Side-chain swaps in a nanobody against a HIT family protein

The starting design is a 112-residue nanobody modelled against helices and neighbouring loops of its target, a HIT family protein from Oscillospiraceae. All structures and changes in binding described here are computed, not measured.

Target: MKSAEPCMYCQEDNRLCELMLKVAKLDTSTVYLYRETSYPGRCVLAVNRHVHKLTELSEEERNGLFREVTLVAGAIISLYGPQHMNYLILGDKSPHLHVHLVPKYQDGKDWGSVFQMMPSPSKFLEDQEYSRQIALLRQELMGS

Starting nanobody: EVQLVESGGGLVQAGGSLRLSCVASGISLENKLMAWYRQPPGNERDWVATIRLEKKYYADSVKGRFTVSRDNAKNTLYLQMNSLEPEDTATYYCWDVIRQIWGQGTLVTVSS

Here is the predicted structure of the unmutated complex.
Amino acid sequence: MKSAEPCMYCQEDNRLCELMLKVAKLDTSTVYLYRETSYPGRCVLAVNRHVHKLTELSEEERNGLFREVTLVAGAIISLYGPQHMNYLILGDKSPHLHVHLVPKYQDGKDWGSVFQMMPSPSKFLEDQEYSRQIALLRQELMGS
Amino acid sequence: EVQLVESGGGLVQAGGSLRLSCVASGISLENKLMAWYRQPPGNERDWVATIRLEKKYYADSVKGRFTVSRDNAKNTLYLQMNSLEPEDTATYYCWDVIRQIWGQGTLVTVSS
């Protein structure tokens, strides 16, 4: 991609909405709840500025991003109760810098191994449950 | 096998109260993210309440009238429903949010 447009994170268009739903915009990043629910509570944080690499962030942006990763992970832990969080930064196919926060459960999928980026078969919730979980995540973020 | 079984529904007059129970087997409800939903006749399921540990969340339509709670010794989730209105008529379900398991539901009918 030769420019920031049409980046799905920048545009927040149907491509993004088919994968994840906005939870909140924070100072450095925007938090999304992932639609595929094999790892309940999986979120993505996308940096608010269109950058591709960690090395392009200023010190303030790096500190802000990791503060927000910790804040959101805390909200996920408080709400969903996973036994461990996985964190992954990629960008080969979607270069806008983003972090996957993937909750893992001892009796759940892939405990002890690498989570699947695109699980097969995919699992989805009913629509009203996404709205519910987003509202609860927002409340957890405000209370931390 | 994990099962959730609701009970306590029935016919009640407007202004009345009911307490619903959801008994879990195969898992402990302690520390689990649990919810109550309801499905009015001919309509979609609506969220009612969610609980984890000491945190409780309610839909605006039931706030102040309904209370969700859990008894860990009995492995039972409760929904205390006060000041019932005809609009509360629905089948009520408990829901294990993480395991994505529904109970079979219990019918509440509120007459005017």
């Amino acid at each position: 991609m030769k420019s920031a447009e049409p980046c799905m994170y920048c545009q927040e268009d149907n491509r993004l909405c088919e994968l994840m739903l906005k939870v909140a915009k924070l100072d450095t990043s925007t938090v999304y709840l992932y639609r595929e629910t094999s790892y309940p509570g999986r979120c993505v944080l996308a940096v608010n500025r269109h950058v591709h690499k960690l090395t392009e962030l200023s010190e303030e942006e790096r500190n802000g991003l990791f503060r927000e990763v910790t804040l959101v992970a805390g909200a996920i832990i408080s709400l969903y109760g996973p036994q461990h969080m996985n964190y992954l930064i990629l960008g080969d196919k979607s270069p806008h810098l983003h972090v996957h926060l993937v909750p893992k459960y001892q009796d759940g999928k892939d405990w002890g191994s690498v989570f699947q980026m695109m699980p097969s078969p995919s699992k989805f919730l009913e629509d009203q449950e996404y709205s519910r979980q987003i509202a609860l995540l927002r409340q957890e973020l405000m209370g931390s | 096998e994990v099962q959730l079984v609701e009970s306590g529904g029935g016919l009640v007059q407007a202004g009345g109260s009911l307490r619903l129970s959801c008994v879990a087997s195969g898992i402990s409800l302690e520390n689990k993210l649990m919810a109550w939903y309801r499905q009015p006749p001919g309509n979609e399921r609506d969220w009612v309440a969610t609980i984890r540990l000491e945190k409780k969340y309610y839909a605006d339509s039931v706030k102040g009238r309904f209370t969700v709670s859990r008894d860990n010794a009995k492995n039972t989730l409760y929904l205390q429903m006060n000041s019932l209105e005809p609009e509360d008529t629905a089948t009520y379900y408990c829901w294990d949010v993480i395991r994505q398991i529904w109970g079979q539901g219990t019918l509440v009918t509120v007459s005017s």

Numbering runs sequentially along each chain and follows no antibody scheme. The nanobody's Leu33 in CDR1, Arg52 in CDR2 and Ile98 in CDR3 gather around target Leu79 and Tyr80. CDR2 also reaches target Leu136, Gln139 and Glu140, framework residues meet target Glu129 and Arg132, and CDR3 lies against the target's loops. Each design makes one swap in the parent, meaning the best design so far.

1. Does L33F gain or lose affinity relative to the parent? Neither, by prediction, so Leu33 stays. Leucine rests against target Leu79 and Tyr80, and phenylalanine keeps both while reaching target Leu136. Elsewhere, the binder's Trp47 backbone gains a hydrogen bond to target Gln128, and its Tyr57 loses touch with target Gln139. The larger hydrophobic side chain appears to fit, with no net benefit in this parent.

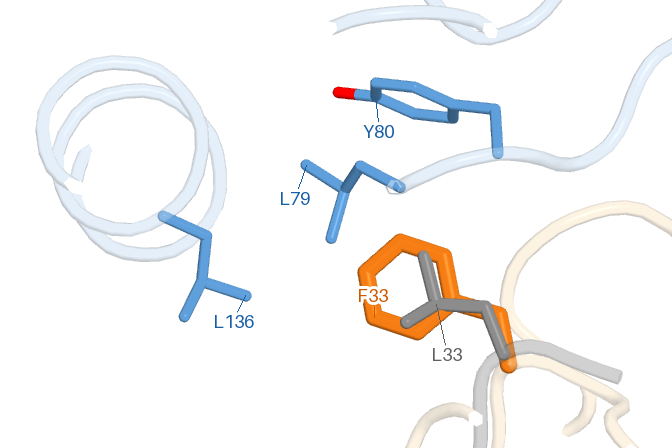
L33F beside target Leu79, Tyr80 and Leu136, with the old side chain gray, the new one orange and target residues blue. Only one of the repeated predictions is pictured each time, with dashes for its possible hydrogen bonds; a bond that most other predictions lack is treated as absent in the text.

2. Which way does binding move with K55R? Predicted binding stays flat, and the parent stands. In CDR2, Lys55 hydrogen-bonds to target Ser78 and forms a salt bridge with target Glu140. Arginine does both, although packing against target Glu140 and Gln139 is lost. The two positive side chains seem to do much the same job.

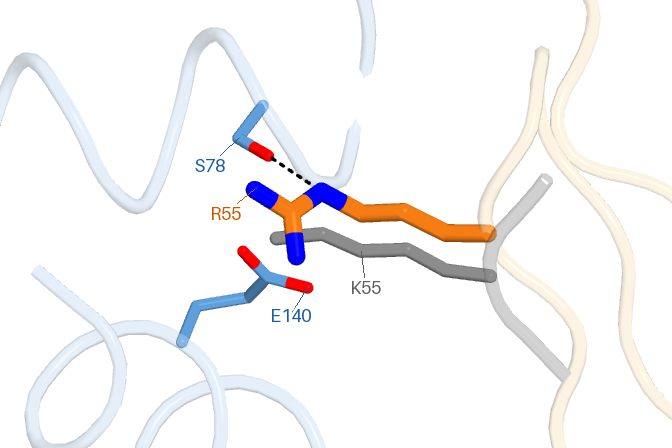
K55R with target Ser78 and Glu140.

3. Is Y57F predicted to improve on the parent? No, the two are roughly equal, and Tyr57 remains. Removing the hydroxyl from this CDR2 residue ends its hydrogen bond to target Glu140, but the ring still lies on target Leu136 and Gln139. The binder's Trp47 backbone also gains a bond to target Gln128. The hydroxyl therefore looks dispensable.

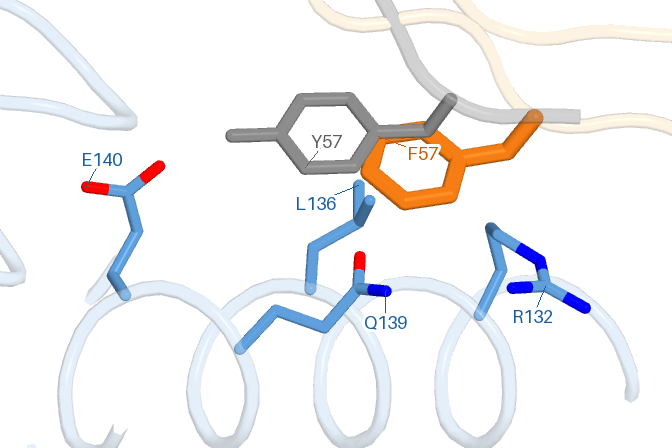
Y57F with target Arg132, Leu136, Gln139 and Glu140.

4. What does L33R do to affinity for the target? It lowers predicted affinity sharply and is dropped. The parent's leucine sits on target Leu79 and Tyr80, whereas the arginine design cannot be placed reliably. A likely reason is that a charged group gives up water to enter this hydrophobic patch and gets little in return.

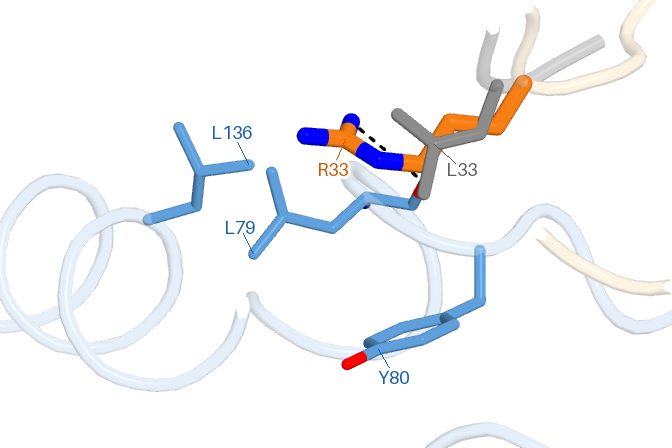
L33R with target Leu79, Tyr80 and Leu136.

5. Does the Y57V design bind more tightly or more loosely than the parent? More loosely, the prediction says, so tyrosine stays. With no dependable model of this complex, valine's contacts are unknown. Since phenylalanine is tolerated, the loss probably comes from removing the ring, as valine may be too short to cover target Leu136 and Gln139.

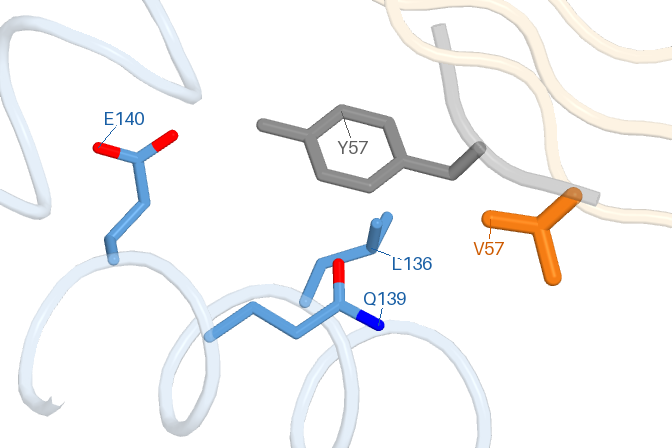
Y57V with target Leu136, Gln139 and Glu140.

6. Is R52E worth keeping for binding? No, predicted binding declines steeply. The binder's Arg52 hydrogen-bonds to the backbone of target Ser78 and leans on target Leu79 and Tyr80. The glutamate design has no clear placement. Glutamate is shorter, oppositely charged and unable to donate a hydrogen bond to a backbone carbonyl, and any of these could contribute.

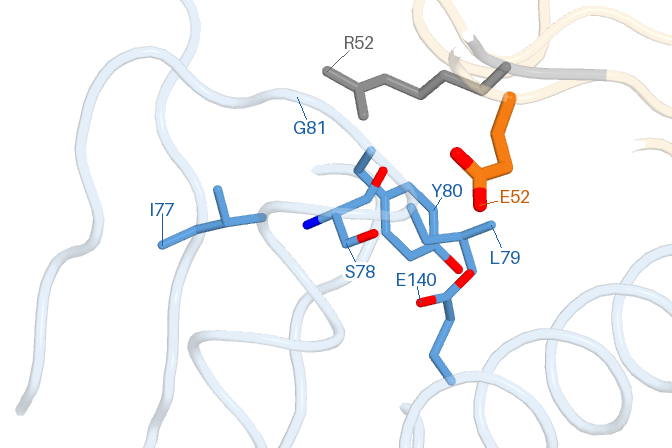
R52E with target Ile77 through Gly81 and Glu140.

7. Does V97T lose or gain affinity? It gains predicted affinity and becomes the parent. In CDR3, Val97 only grazes target Glu129 and Gln133, and threonine just brushes the latter. The binder's Arg52 also loses its bond to the backbone of target Ser78, so the contacts do not explain the gain. Threonine has nearly valine's shape with a hydroxyl in place of a methyl, which may suit these polar neighbours better.

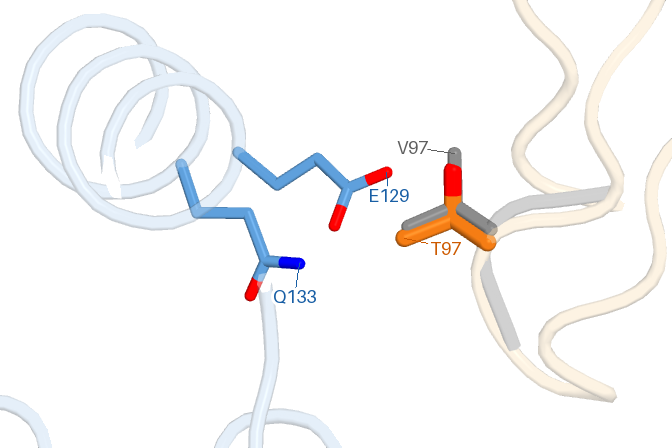
V97T with target Glu129 and Gln133.

8. In which direction does R52M move binding? Far downward, by prediction, so Arg52 stays. In the new parent, this arginine hydrogen-bonds to the backbone of target Ile77 and Leu79 and rests against Leu79. How the methionine design sits is uncertain. Its decline alongside glutamate's suggests that a long, greasy side chain is not enough, and that arginine's charged, hydrogen-donating tip matters.

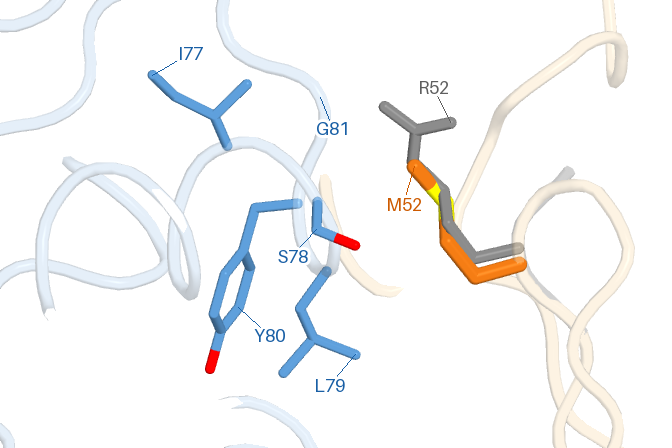
R52M with target Ile77 through Gly81.

9. With Thr97 in place, is K55R a predicted improvement? No, it is about level and is not carried forward. Lys55 in this parent makes only glancing contact with target Glu140, while arginine forms a salt bridge there and a hydrogen bond to target Ser78. These extra polar contacts may do little more than replace interactions with water.

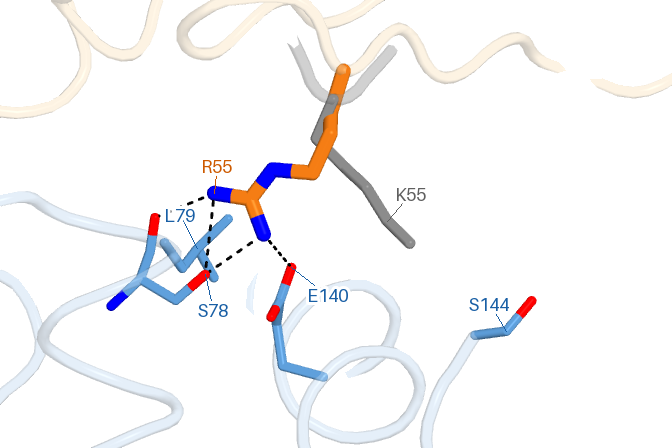
K55R with target Ser78, Leu79, Glu140 and Ser144.

10. What happens to affinity with L33V? Computed affinity falls a long way, and leucine is retained. Leucine spans target Leu79 and Tyr80, but the shorter valine reaches only Tyr80, and the binder's Arg52 also stops packing against target Leu79. New hydrogen bonds from binder Arg52 to the target Ser78 backbone and from binder Thr97 to target Arg132 apparently cannot make up for the lost hydrophobic cover.

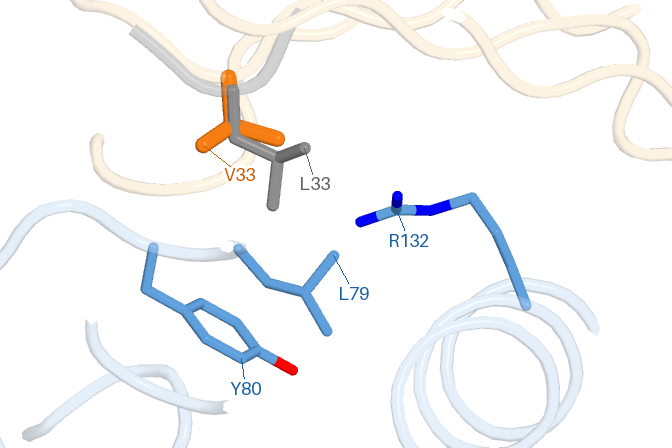
L33V with target Leu79, Tyr80 and Arg132.

11. Does L33I tighten or loosen binding? It loosens predicted binding greatly and is set aside. Isoleucine keeps target Leu79 but loses target Tyr80, while the binder's Tyr37 gains packing against target Glu129. Isoleucine matches leucine in size but, like valine, branches next to the backbone. That shape seems to prevent it from covering the whole patch.

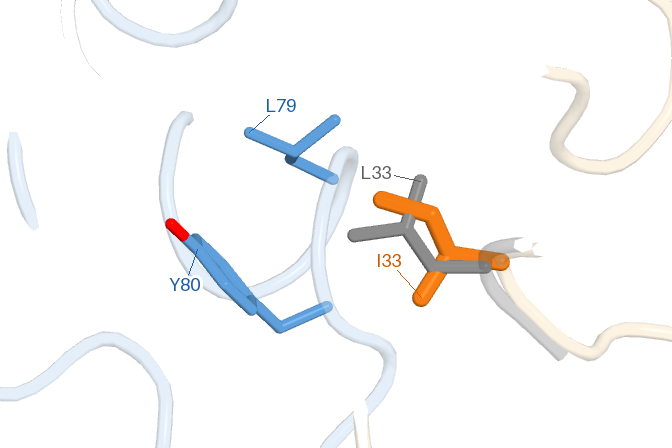
L33I with target Leu79 and Tyr80.

12. Would R99H be worth adopting? Not especially, since predicted binding hardly changes, and the parent stands. In CDR3, Arg99 forms a salt bridge with Asp107 in a target loop, and histidine replaces it with a hydrogen bond. A polar partner may be all this aspartate needs.

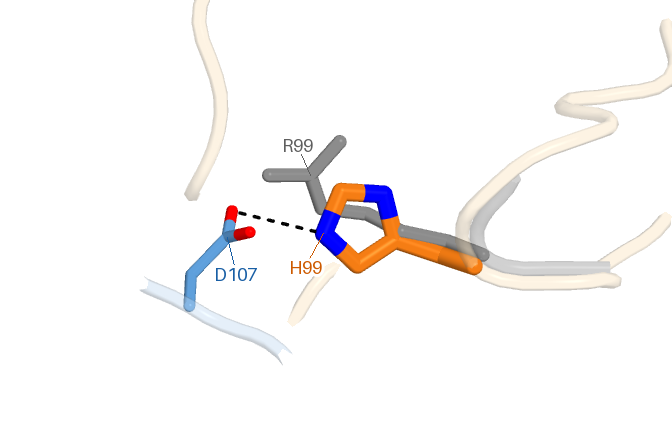
R99H with target Asp107.

13. Is affinity gained or lost with W95K? The prediction is a loss, so Trp95 stays. This CDR3 tryptophan lies against target Leu125 and Glu129. Lysine trades that packing for a salt bridge to target Glu129. The binder's Gln100 also loses its bond to the target Thr37 backbone, and its Arg52 exchanges packing against target Leu79 for a bond to the target Ser78 backbone. The broad ring appears to be worth more than the charge pair.

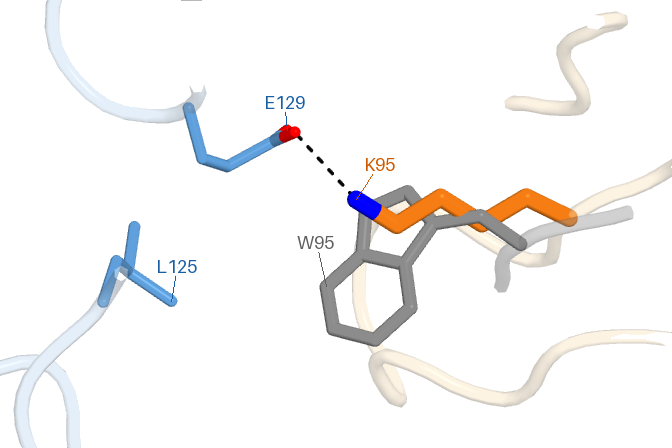
W95K with target Leu125 and Glu129.

14. Where does binding go with L33R in the Thr97 parent? Predicted binding goes steeply down, and the swap is discarded. Leucine's contacts with target Leu79 and Tyr80 give way to a complex too uncertain to interpret. The same outcome in both parents supports the idea that this patch disfavors a charged side chain at binder position 33.

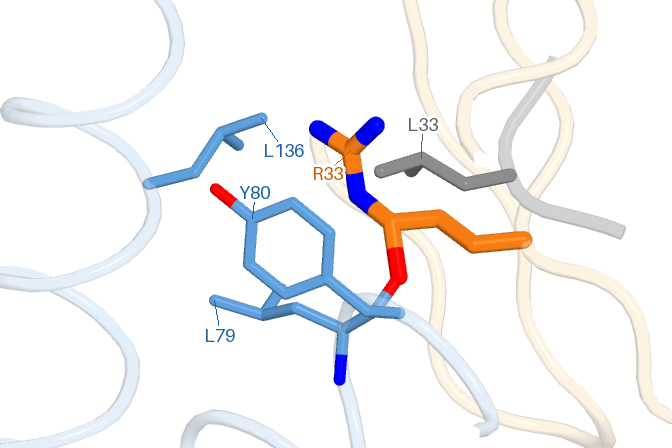
L33R with target Leu79, Tyr80 and Leu136.

15. Is L33W expected to improve on the parent? No, it is a large predicted step backward and is not kept. Tryptophan retains target Leu79 and Tyr80 and adds target Arg132, Gln133 and Leu136. The binder's Thr50, Arg52 and Thr97 gain hydrogen bonds, while its Tyr57 loses the one to target Glu140. These contacts do not account for so large a drop, though the bulky double ring may crowd the site.

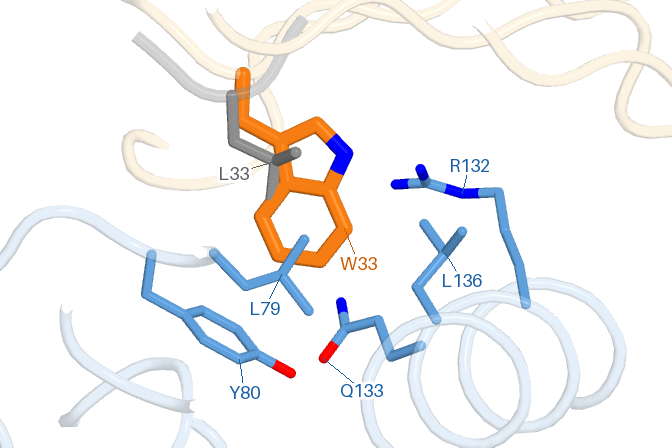
L33W with target Leu79, Tyr80, Arg132, Gln133 and Leu136.

16. What does I98W do to affinity? It lowers predicted affinity greatly, so Ile98 remains. Both side chains touch target Tyr80 and Tyr105, so the added bulk in CDR3 finds no new partner. The binder's Gln100 loses its bond to the target Thr37 backbone, and its Arg52 shifts from target Leu79 to Tyr80 while gaining a bond to the target Ser78 backbone. Tryptophan may be pushing its neighbours out of a better arrangement.

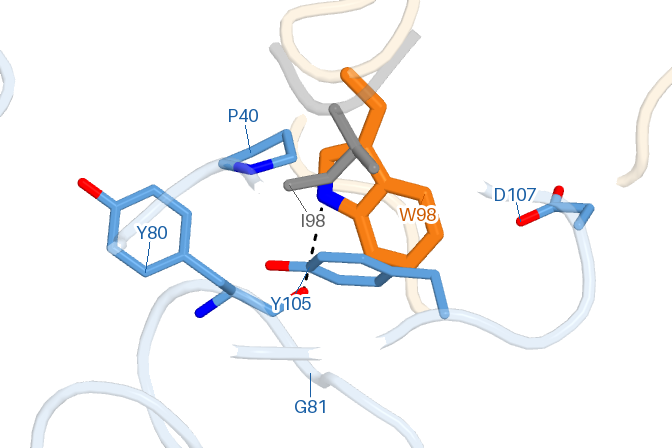
I98W with target Pro40, Tyr80, Gly81, Tyr105 and Asp107.

17. Does L33F make the Thr97 parent bind more tightly or more loosely? More tightly, by prediction, and the swap is kept. Phenylalanine preserves leucine's contacts with target Leu79 and Tyr80 and extends to target Arg132 and Leu136. Target Arg132 also gains packing from binder Ala35 and a hydrogen bond from binder Thr50, and binder Arg52 regains its bond to the target Ser78 backbone. A single flat ring seems to bridge these helices without tryptophan's bulk. The same swap is neutral alongside Val97, so its benefit appears to depend on Thr97.

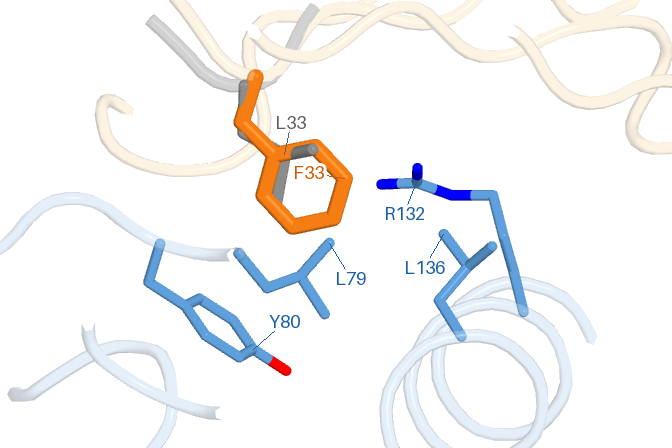
L33F with target Leu79, Tyr80, Arg132 and Leu136.

The best design overall is L33F/V97T. It is predicted to bind far better than the start, and its interface is modelled with confidence.

Final nanobody: EVQLVESGGGLVQAGGSLRLSCVASGISLENKFMAWYRQPPGNERDWVATIRLEKKYYADSVKGRFTVSRDNAKNTLYLQMNSLEPEDTATYYCWDTIRQIWGQGTLVTVSS

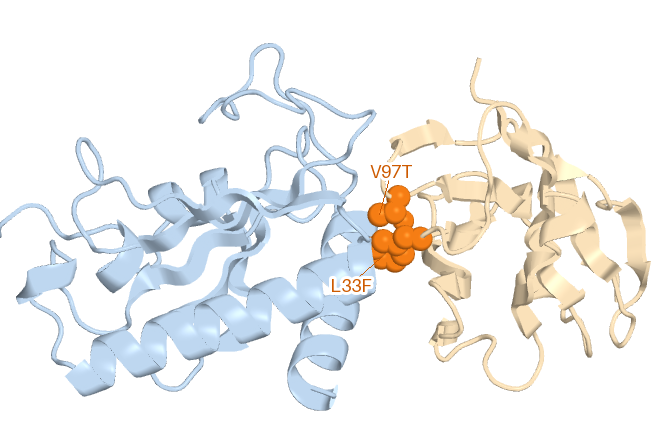
The whole final complex, with the target pale blue, the binder pale orange and the L33F/V97T side chains as orange spheres.

Against this target, the predictions favor closely fitted hydrophobic cover over target Leu79 and Tyr80. Binder position 33 supplies it with leucine or, better, with phenylalanine when the small, polar threonine occupies position 97. Around that core they favor binder Arg52 for hydrogen bonds to the target backbone, an aromatic ring at 57 over target Leu136, Trp95 against target Leu125 and Glu129, and Ile98 against target Tyr80 and Tyr105. The binder's contacts with target Glu140 and Asp107 are more forgiving, accepting lysine or arginine at 55 and arginine or histidine at 99.

In the binder, the predictions disfavor arginine, valine, isoleucine or tryptophan at 33, glutamate or methionine at 52, valine at 57, lysine at 95 and tryptophan at 98. They reward a side chain whose shape and polarity suit the site more than one that simply adds contacts.